User: The target is a YdhG-like domain-containing protein from Cutibacterium: MTLDRTIAHATPLDNADLIDAWLAAIPVDANRQRVSDLLNETLRTHPNLVLVWKWNMPMLTDHGSFIASWSASAKHLALAFEAATLDAFTERIIDEGYTRSKKMWQVRWDQPVPWPLIDDMLGHAIEVKKDCTTFWAR

The starting nanobody, numbered sequentially along its chain, is: EVQLVESGGGLVQPGGSLTLSCAASGFTFSSSFLAWYRQAPGKKRELVAGVFSDGSTRYMDSVKGRFTISRDNAKNSVYLQMNSLRAEDTAVYYCAAVEQGEIQSLYWGQGTLVTVSS

A model of the two together, with the target as the first chain:
């Protein structure tokens, strides 16, 4: 399996094979495509983000600092953010019909992917971390 | 600590056979996707074969009918039977595991060299 061009462009060369292998391991083709499509839209819309291999998974970063991570489970697309960003958007996540856990929120595979909400959360996380010098917020 | 330890690589003539083995520890093996990847000099690492927890398999086109992946959950081991080997199968072969949970994590072994040479 070969990474989409947008994803490959946003990925350090020595991470590209690892991220491709991770995507290929998502067992349901439609779910794999949904994660790939969301990565593409994220990187297209926020071109300063870098997709890196860290902690055995792909992570979206801005100037070396964690922004978000998209992943898959059997039941849902998992959208990880730091707690401060999740807390800021919890009411909207619930009002739009989705659920959150401690470290992420979930979009079931039978639900639409709410790009406007995801994009607003990305914009928020990028802004609040713009001067952060560590991978995780302090 | 997650460990994936490959063995069984070596030198073999075209048309020959090898069995690769990977012993795993430090994660939930029985629910994981297990795979063999390979990397030839100057090429990208590519999926060769994978086996999901339900036993279903995935193969790259060029190895279908020649290679067979299998898993033994009792021994925490995954195998690759490689038959009818060709020069283009020469590569370092990596065992890989994808642990399922709230997030998906992919672990790699150190690799074992397979050389197919006449």
């Amino acid at each position: 399996m070969t990474l989409d061009r947008t994803i490959a462009h946003a990925t350090p060369l020595d991470n590209a094979d690892l991220i491709d292998a991770w995507l290929a391991a998502i067992p349901v083709d439609a779910n794999r495509q949904r994660v790939s499509d969301l990565l593409n839209e994220t990187l297209r819309t926020h071109p300063n983000l870098v997709l890196v291999w860290k902690w055995n998974m792909p992570m979206l970063t801005d100037h070396g600092s964690f922004i978000a991570s998209w992943s898959a489970s059997a039941k849902h697309l998992a959208l990880a953010f730091e707690a401060a960003t999740l807390d800021a958007f919890t009411e909207r996540i619930i009002d739009e019909g989705y659920t959150r856990s401690k470290k992420m929120w979930q979009v079931r595979w039978d639900q639409p992917v709410p790009w406007p909400l995801i994009d607003d959360m990305l914009g928020h996380a990028i802004e609040v971390k713009k001067d952060c010098t560590t991978f995780w917020a302090r | 600590e997650v460990q994936l330890v490959e063995s069984g690589g070596g030198l073999v003539q075209p048309g020959g056979s090898l069995t690769l083995s990977c012993a795993a520890s430090g994660f939930t093996f029985s629910s994981s996707f297990l795979a063999w990847y390979r990397q030839a000099p100057g090429k990208k690492r590519e999926l060769v074969a994978g086996v999901f927890s339900d036993g279903s398999t995935r193969y790259m086109d060029s190895v279908k009918g020649r290679f067979t992946i299998s898993r033994d959950n009792a021994k925490n081991s995954v195998y690759l039977q490689m038959n009818s080997l060709r020069a283009e199968d020469t590569a370092v072969y990596y065992c890989a595991a994808v642990e399922q949970g709230e997030i998906q994590s992919l672990y790699w072994g150190q690799g074992t060299l397979v050389t197919v040479s006449s």

Expert: All structures and outcomes here are computed predictions, not measurements, and real binding may differ.

User: In the binder, CDR1 Phe33 touches target Ala25, while CDR3 Gln104 rests on target Trp22 and hydrogen-bonds to it and Ser71. Tighter or looser binding after p.Phe33Tyr/p.Gln104Met?

Expert: Much tighter, by prediction, so this design becomes the reference on which further replacements are made. Tyr33 has no steady contact. Binder Met104 keeps the backbone hydrogen bonds and nestles against target Trp22, Ala25 and Ile26. A flexible, nonpolar side chain plausibly suits that patch better than an amide, though neither replacement can be credited alone.

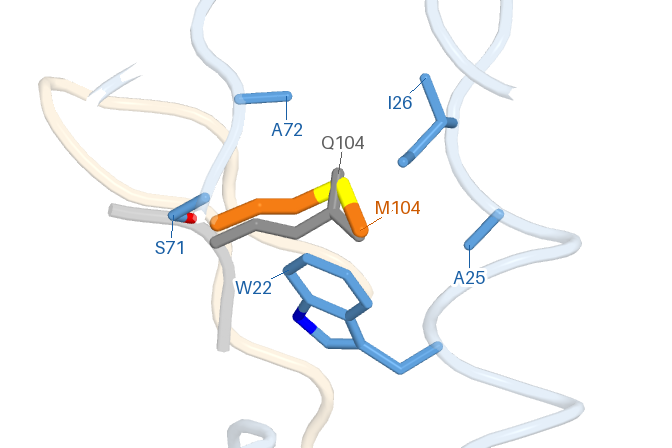
Binder p.Gln104Met, old side chain gray and new orange, with target Trp22, Ala25, Ile26 and Ser71 in blue. Dashes in these pictures mark polar contacts in a single prediction; the text counts only contacts that most of the models share.

User: CDR3 Gln100 hydrogen-bonds to the target's Ala72 backbone and touches Ser73. How should p.Gln100Trp rank against the reference?

Expert: Below it in predicted binding. Trp100 lies against target Ile26, Pro27 and Ser73, but the nanobody shifts and its Arg45 loses a backbone hydrogen bond to target Asp17. The ring's packing probably fails to repay the lost polar bonds.

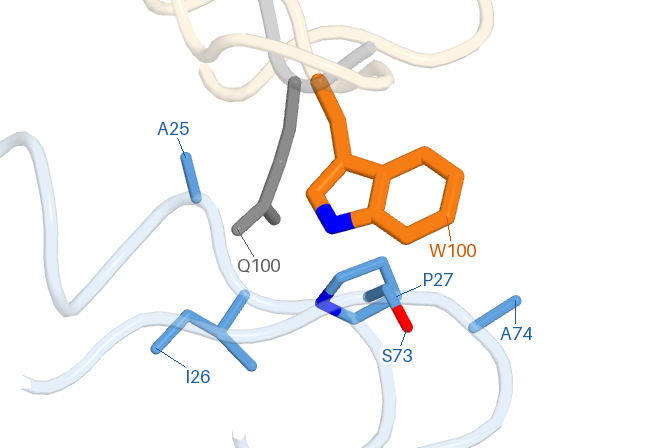
Binder p.Gln100Trp near target Ile26, Pro27 and Ser73, with the old binder overlaid on the new pose.

User: CDR2 Phe52 has no steady contact. CDR3 Leu106 sits against target Ala21, Trp22 and Trp53 and pairs backbones with Asn56. Rate p.Phe52Tyr/p.Leu106Tyr as positive, negative or null for affinity.

Expert: Strongly negative, the prediction suggests. The nanobody cannot be placed reliably, so there are no new contacts to read. Crowding at position 106 is plausible, but this pair does not separate the replacements.

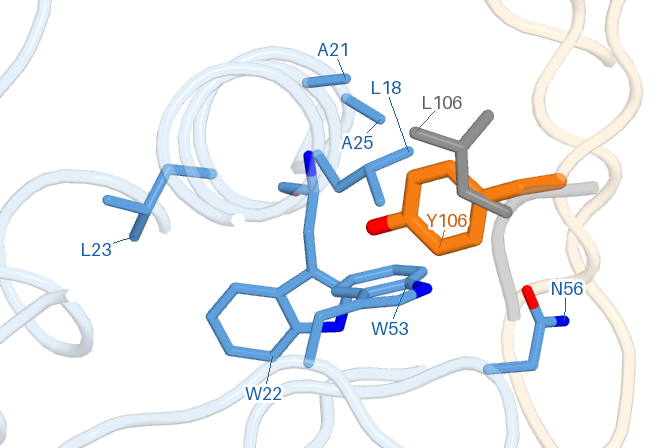
Binder p.Leu106Tyr with target Ala21, Trp22, Trp53 and Asn56.

User: Does p.Phe52Leu, at that same unengaged CDR2 position, lose affinity?

Expert: Yes, predicted affinity falls. Leu52 reaches target Pro27, but the binder moves and its Arg45 leaves target Asp17. The aromatic ring may help set the docking angle even without a lasting contact.

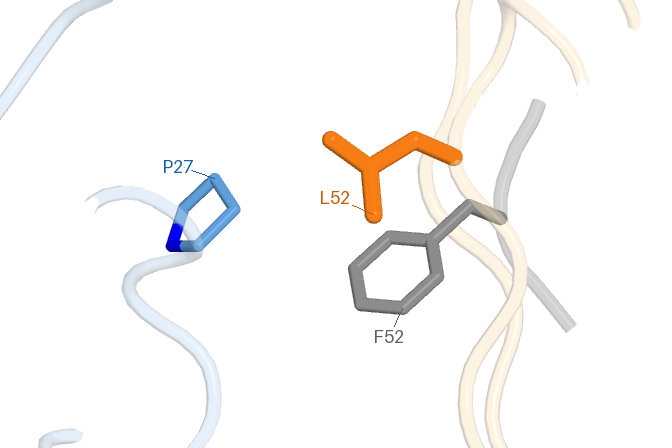
Binder p.Phe52Leu beside target Pro27.

User: CDR3 Glu102 hydrogen-bonds to target His76. Tighter or looser after p.Glu102Leu?

Expert: Looser, as modelled. Leu102 meets the target's Met104, while binder Ile103 loses touch with target Ser71. Leucine's side chain cannot hydrogen-bond to histidine, and the nonpolar contact seems a poor exchange.

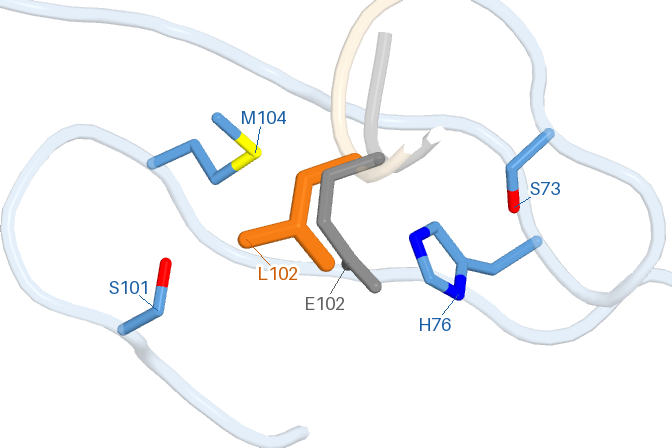
Binder p.Glu102Leu with target Ser73, His76 and Met104.

User: CDR3 Ile103 leans on target Ser71 and Met104. Where should p.Ile103Val rank?

Expert: Level with the reference in predicted binding, so isoleucine stays. Val103 keeps both contacts and adds target Met57. A slightly smaller branched, nonpolar residue apparently does the same job.

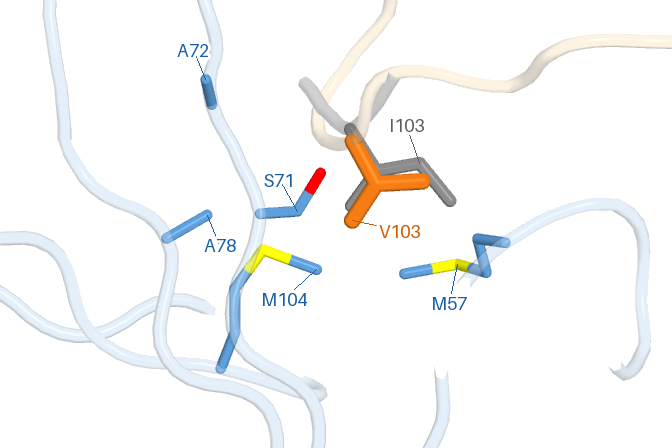
Binder p.Ile103Val among target Met57, Ser71 and Met104.

User: CDR3 Tyr107 rests on target Asn56, and binder Phe52 has no regular partner. Is p.Phe52Val/p.Tyr107His positive, negative or null for affinity?

Expert: Negative, by prediction. Val52 touches target Pro27, His107 only grazes target Asn56, and the binder shifts its Arg45 off target Asp17. That echoes p.Phe52Leu, so shrinking position 52 may contribute, as may the thinner contact at 107.

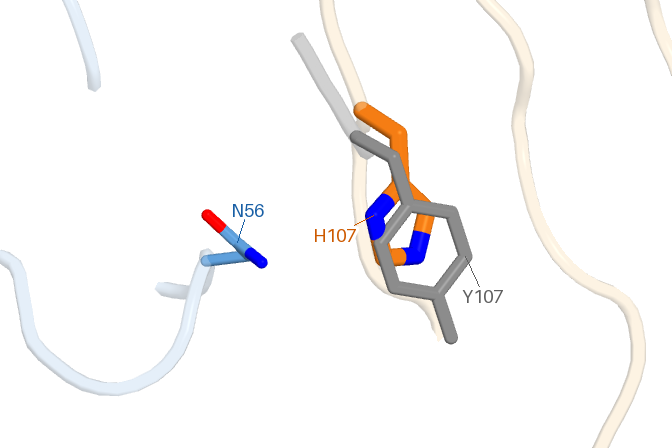
Binder p.Tyr107His beside target Asn56.

User: CDR3 Gly101 just brushes target Ser73. Does p.Gly101Asn lose affinity?

Expert: No, computed affinity is about the same, and the reference keeps glycine. Asn101 also only skims that serine, so the added amide probably finds little to engage.

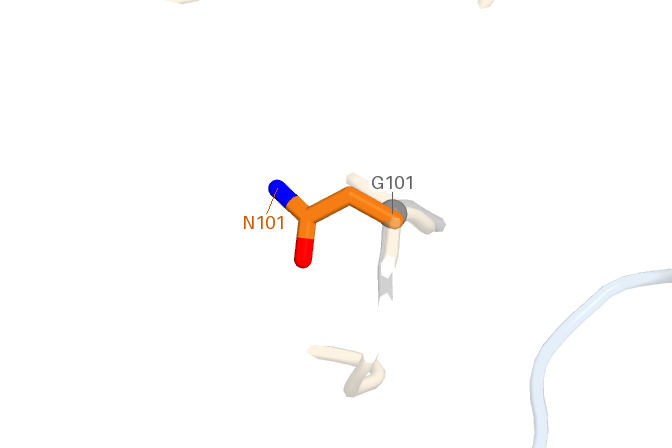
Binder p.Gly101Asn, with no target residue near enough to draw.

User: Back to binder Leu106, against target Ala21, Trp22 and Trp53. Tighter or looser after p.Leu106Tyr alone?

Expert: Far looser is the expectation, and no dependable binding arrangement emerges. This replacement is therefore enough to account for the earlier pair's result. A large ring with a polar hydroxyl probably fits badly in the nonpolar hollow that leucine occupies.

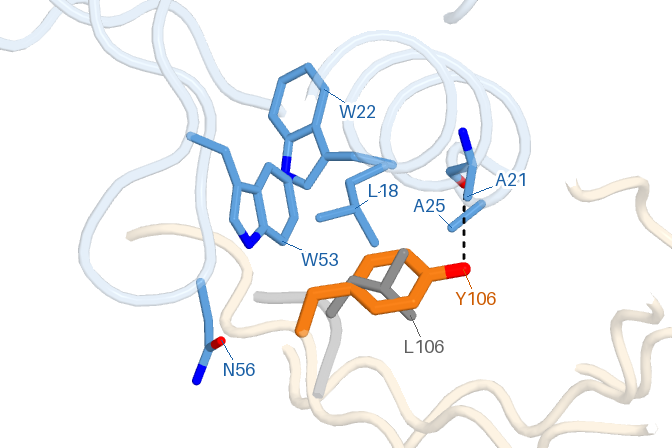
Binder p.Leu106Tyr with target Leu18, Ala21, Trp22 and Trp53.

User: Binder Ile103 contacts target Ser71 and Met104. How should p.Ile103Lys rank?

Expert: Below the reference in modelled binding. Lys103 lies along target Met57 and Met104 but misses Ser71. Since valine is tolerated, the likely trouble is a charge beside two methionines, or the loss of a compact, branched shape.

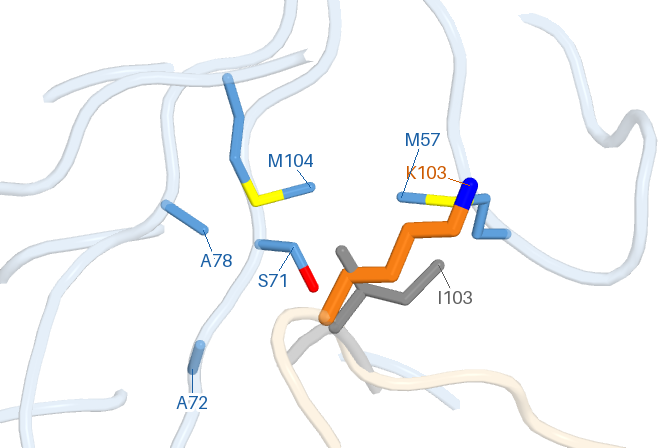
Binder p.Ile103Lys among target Met57, Ser71 and Met104.

User: CDR1 Leu34 makes no lasting target contact. Rate p.Leu34Met as positive, negative or null for affinity.

Expert: Strongly positive in the prediction, making this the new reference. Met34 has no steady contact either, but the nanobody repositions. Its Tyr33 settles on target Ala24 and Ala25, and its Lys44 forms a salt bridge with target Asp17 as its Arg45 lets go. Position 34 usually points into the nanobody core, so an indirect effect on loop position is plausible, though the contacts do not establish the cause.

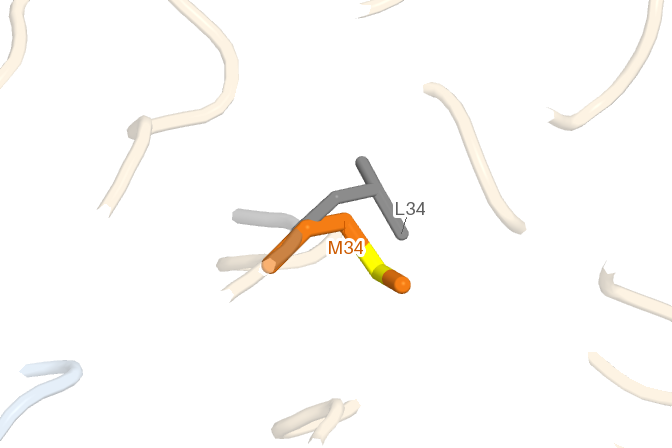
Binder p.Leu34Met, with no target residue near enough to draw.

User: Binder Ile103 now touches target Met57, Ser71 and Met104. The binder's own Met104 contacts target Trp22, Ile26 and Ala72. Does p.Ile103Trp/p.Met104Trp lose affinity?

Expert: Yes, a large loss is predicted, with no trustworthy placement of the binder. Adjacent tryptophans probably overcrowd this stretch, although their separate effects are unresolved here.

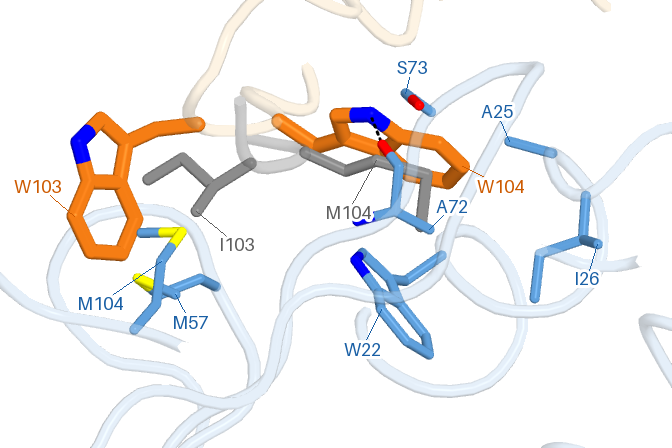
Binder p.Ile103Trp/p.Met104Trp with target Trp22, Ile26, Met57 and Met104.

User: Binder Gln100 now hydrogen-bonds to the target's Ala25 backbone, and binder Leu106 meets target Leu18, Ala21, Trp22 and Trp53. Tighter or looser after p.Gln100Ile/p.Leu106Trp?

Expert: Much looser, as computed, and the complex is too uncertain to assign contacts. Isoleucine cannot make glutamine's side-chain hydrogen bond, and tryptophan may overfill the hollow as tyrosine seems to. Either could contribute.

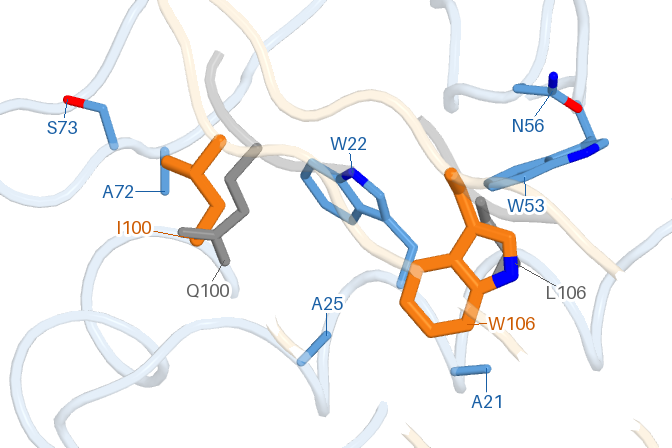
Binder p.Gln100Ile/p.Leu106Trp with target Ala21, Trp22, Ala25 and Trp53.

User: Binder Tyr33 covers target Ala24 and Ala25, and binder Met104 sits by target Trp22, Ile26 and Ala72. Where should p.Tyr33Phe/p.Met104Gln rank?

Expert: Far below the reference in predicted binding, without a convincing docked structure. This restores both starting residues while keeping Met34, which suggests that Met34 cannot stand in for the first pair of replacements. Which of the two matters more remains open.

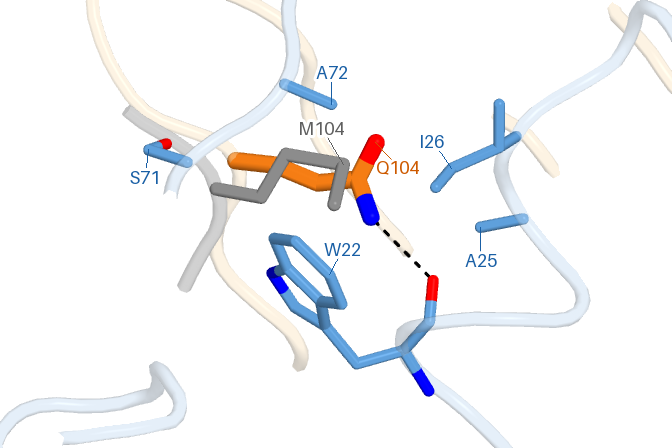
Binder p.Met104Gln with target Trp22, Ile26, Ser71 and Ala72.

User: Binder Met104 and Leu106 both touch target Trp22, and the leucine also pairs backbones with target Asn56. Is p.Met104Phe/p.Leu106Gln positive, negative or null for affinity?

Expert: Negative, according to the prediction. The binder shifts so that Phe104 takes over much of leucine's site, contacting target Ala21, Trp22 and Trp53 and bonding through its backbone to Asn56. Gln106 merely grazes target Leu18. The hollow seems to prefer a nonpolar occupant, even when that displaces the loop.

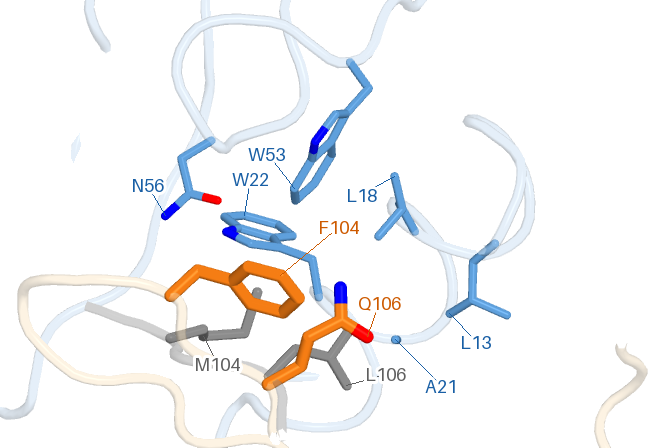
Binder p.Met104Phe/p.Leu106Gln near target Leu18, Trp22, Trp53 and Asn56, with the old binder overlaid on the new pose.

User: Binder Tyr33 rests on target Ala24 and Ala25, and binder Gln100 bonds to the latter's backbone. Does p.Tyr33Leu/p.Gln100Phe lose affinity?

Expert: Yes, modelled affinity drops sharply. Leu33 hardly reaches target Ala25, and Phe100 trades the hydrogen bond for contact with target Pro27. Binder Phe52 and Val98 also leave that alanine. Uncovering it may explain the loss, but neither replacement is isolated.

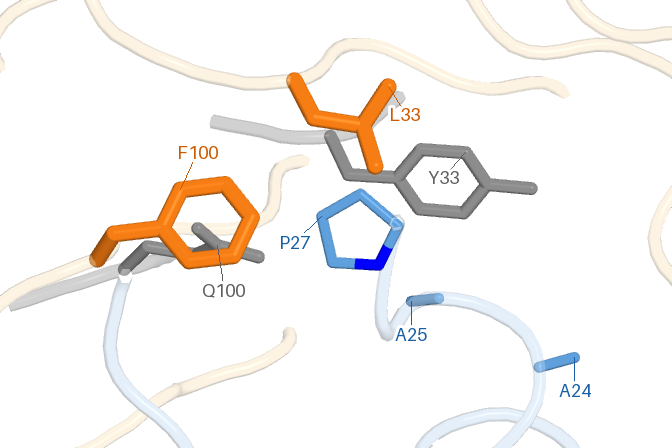
Binder p.Tyr33Leu/p.Gln100Phe with target Ala24, Ala25 and Pro27.

User: Binder Met104 touches target Trp22, Ile26 and Ala72, and its backbone bonds to Trp22 and Ser71. Tighter or looser after p.Met104Trp alone?

Expert: Far looser, by prediction. Trp104 contacts target Trp22, Ala25, Ile26 and Ala72 and bonds to the Ala72 backbone, but both original hydrogen bonds disappear. Binder Ile103 also loses target Ser71, and binder Leu106 loses target Trp22. The bulky ring probably pries its neighbours out of place.

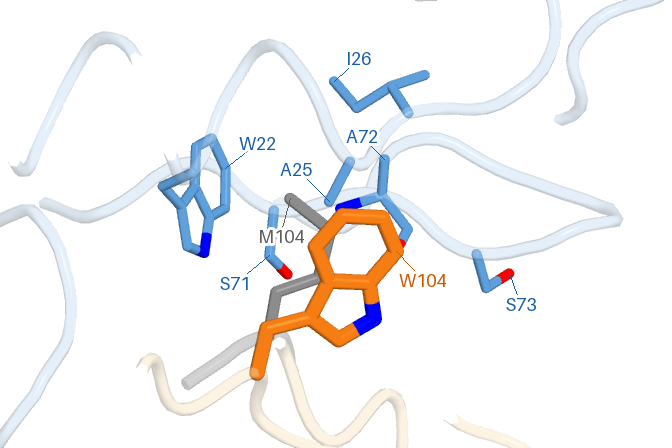
Binder p.Met104Trp with target Trp22, Ala25, Ile26, Ser71 and Ala72.

User: Binder Leu106 fills the space between target Leu18, Ala21, Trp22 and Trp53. How should p.Leu106Thr rank?

Expert: Far below the reference in expected binding. Thr106 retains the backbone pairing with target Asn56, but of those four partners it keeps only Trp53. Being shorter and more polar, it probably leaves the hollow underfilled, and the backbone bond alone seems insufficient.

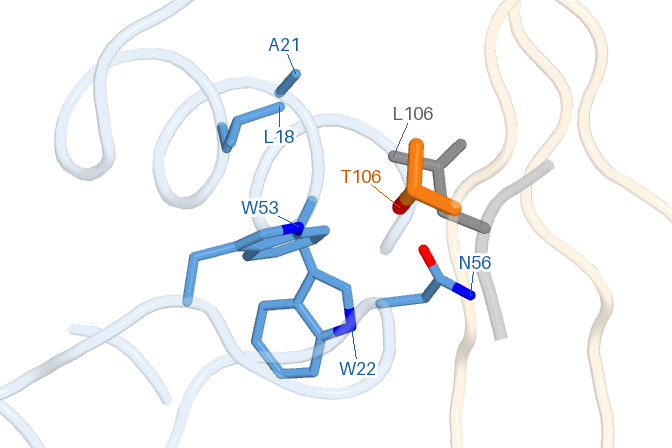
Binder p.Leu106Thr with target Leu18, Ala21, Trp22, Trp53 and Asn56.

User: Which design is best overall?

Expert: The one carrying p.Phe33Tyr/p.Leu34Met/p.Gln104Met, which has a confidently modelled interface and is predicted to bind far better than the start: EVQLVESGGGLVQPGGSLTLSCAASGFTFSSSYMAWYRQAPGKKRELVAGVFSDGSTRYMDSVKGRFTISRDNAKNSVYLQMNSLRAEDTAVYYCAAVEQGEIMSLYWGQGTLVTVSS

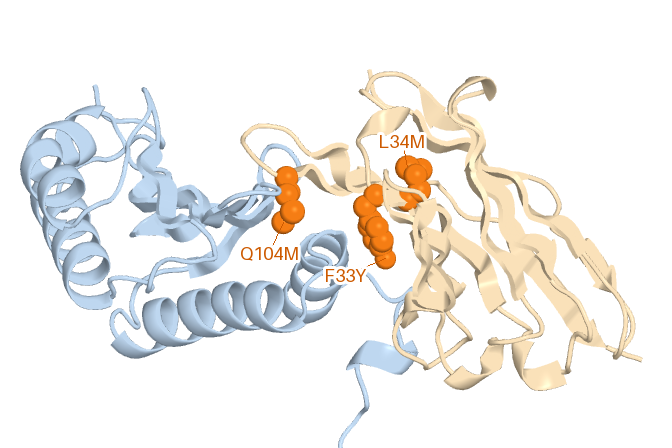
The final complex, target pale blue and binder pale orange, with side chains that differ from the start as orange spheres.

User: What does this target want from a binder?

Expert: The predictions favor a CDR3 with medium-sized nonpolar side chains, held by backbone hydrogen bonds to target Trp22, Asn56 and Ser71. That means leucine at binder position 106, against target Trp22 and Trp53, flexible methionine at 104, and isoleucine or valine at 103, beside the target's methionines.

Around this core, they favor binder Tyr33 and Phe52 over target Ala24, Ala25 and Pro27, with binder Met34 apparently helping indirectly. They also favor keeping the binder's polar Gln100 and Glu102. Binder Tyr107 and the framework's Tyr37, Lys44, Arg45 and Trp108 extend the interface, though their individual worth, like that of Tyr33, is untested. Position 101 accepts glycine or asparagine.

The predictions argue against bulky rings or polar residues at 106, tryptophan at 100 or 104, lysine at 103, leucine at 102 and smaller aliphatic residues at 52. Extra nonpolar contact appears to be a poor bargain here when it costs existing hydrogen bonds.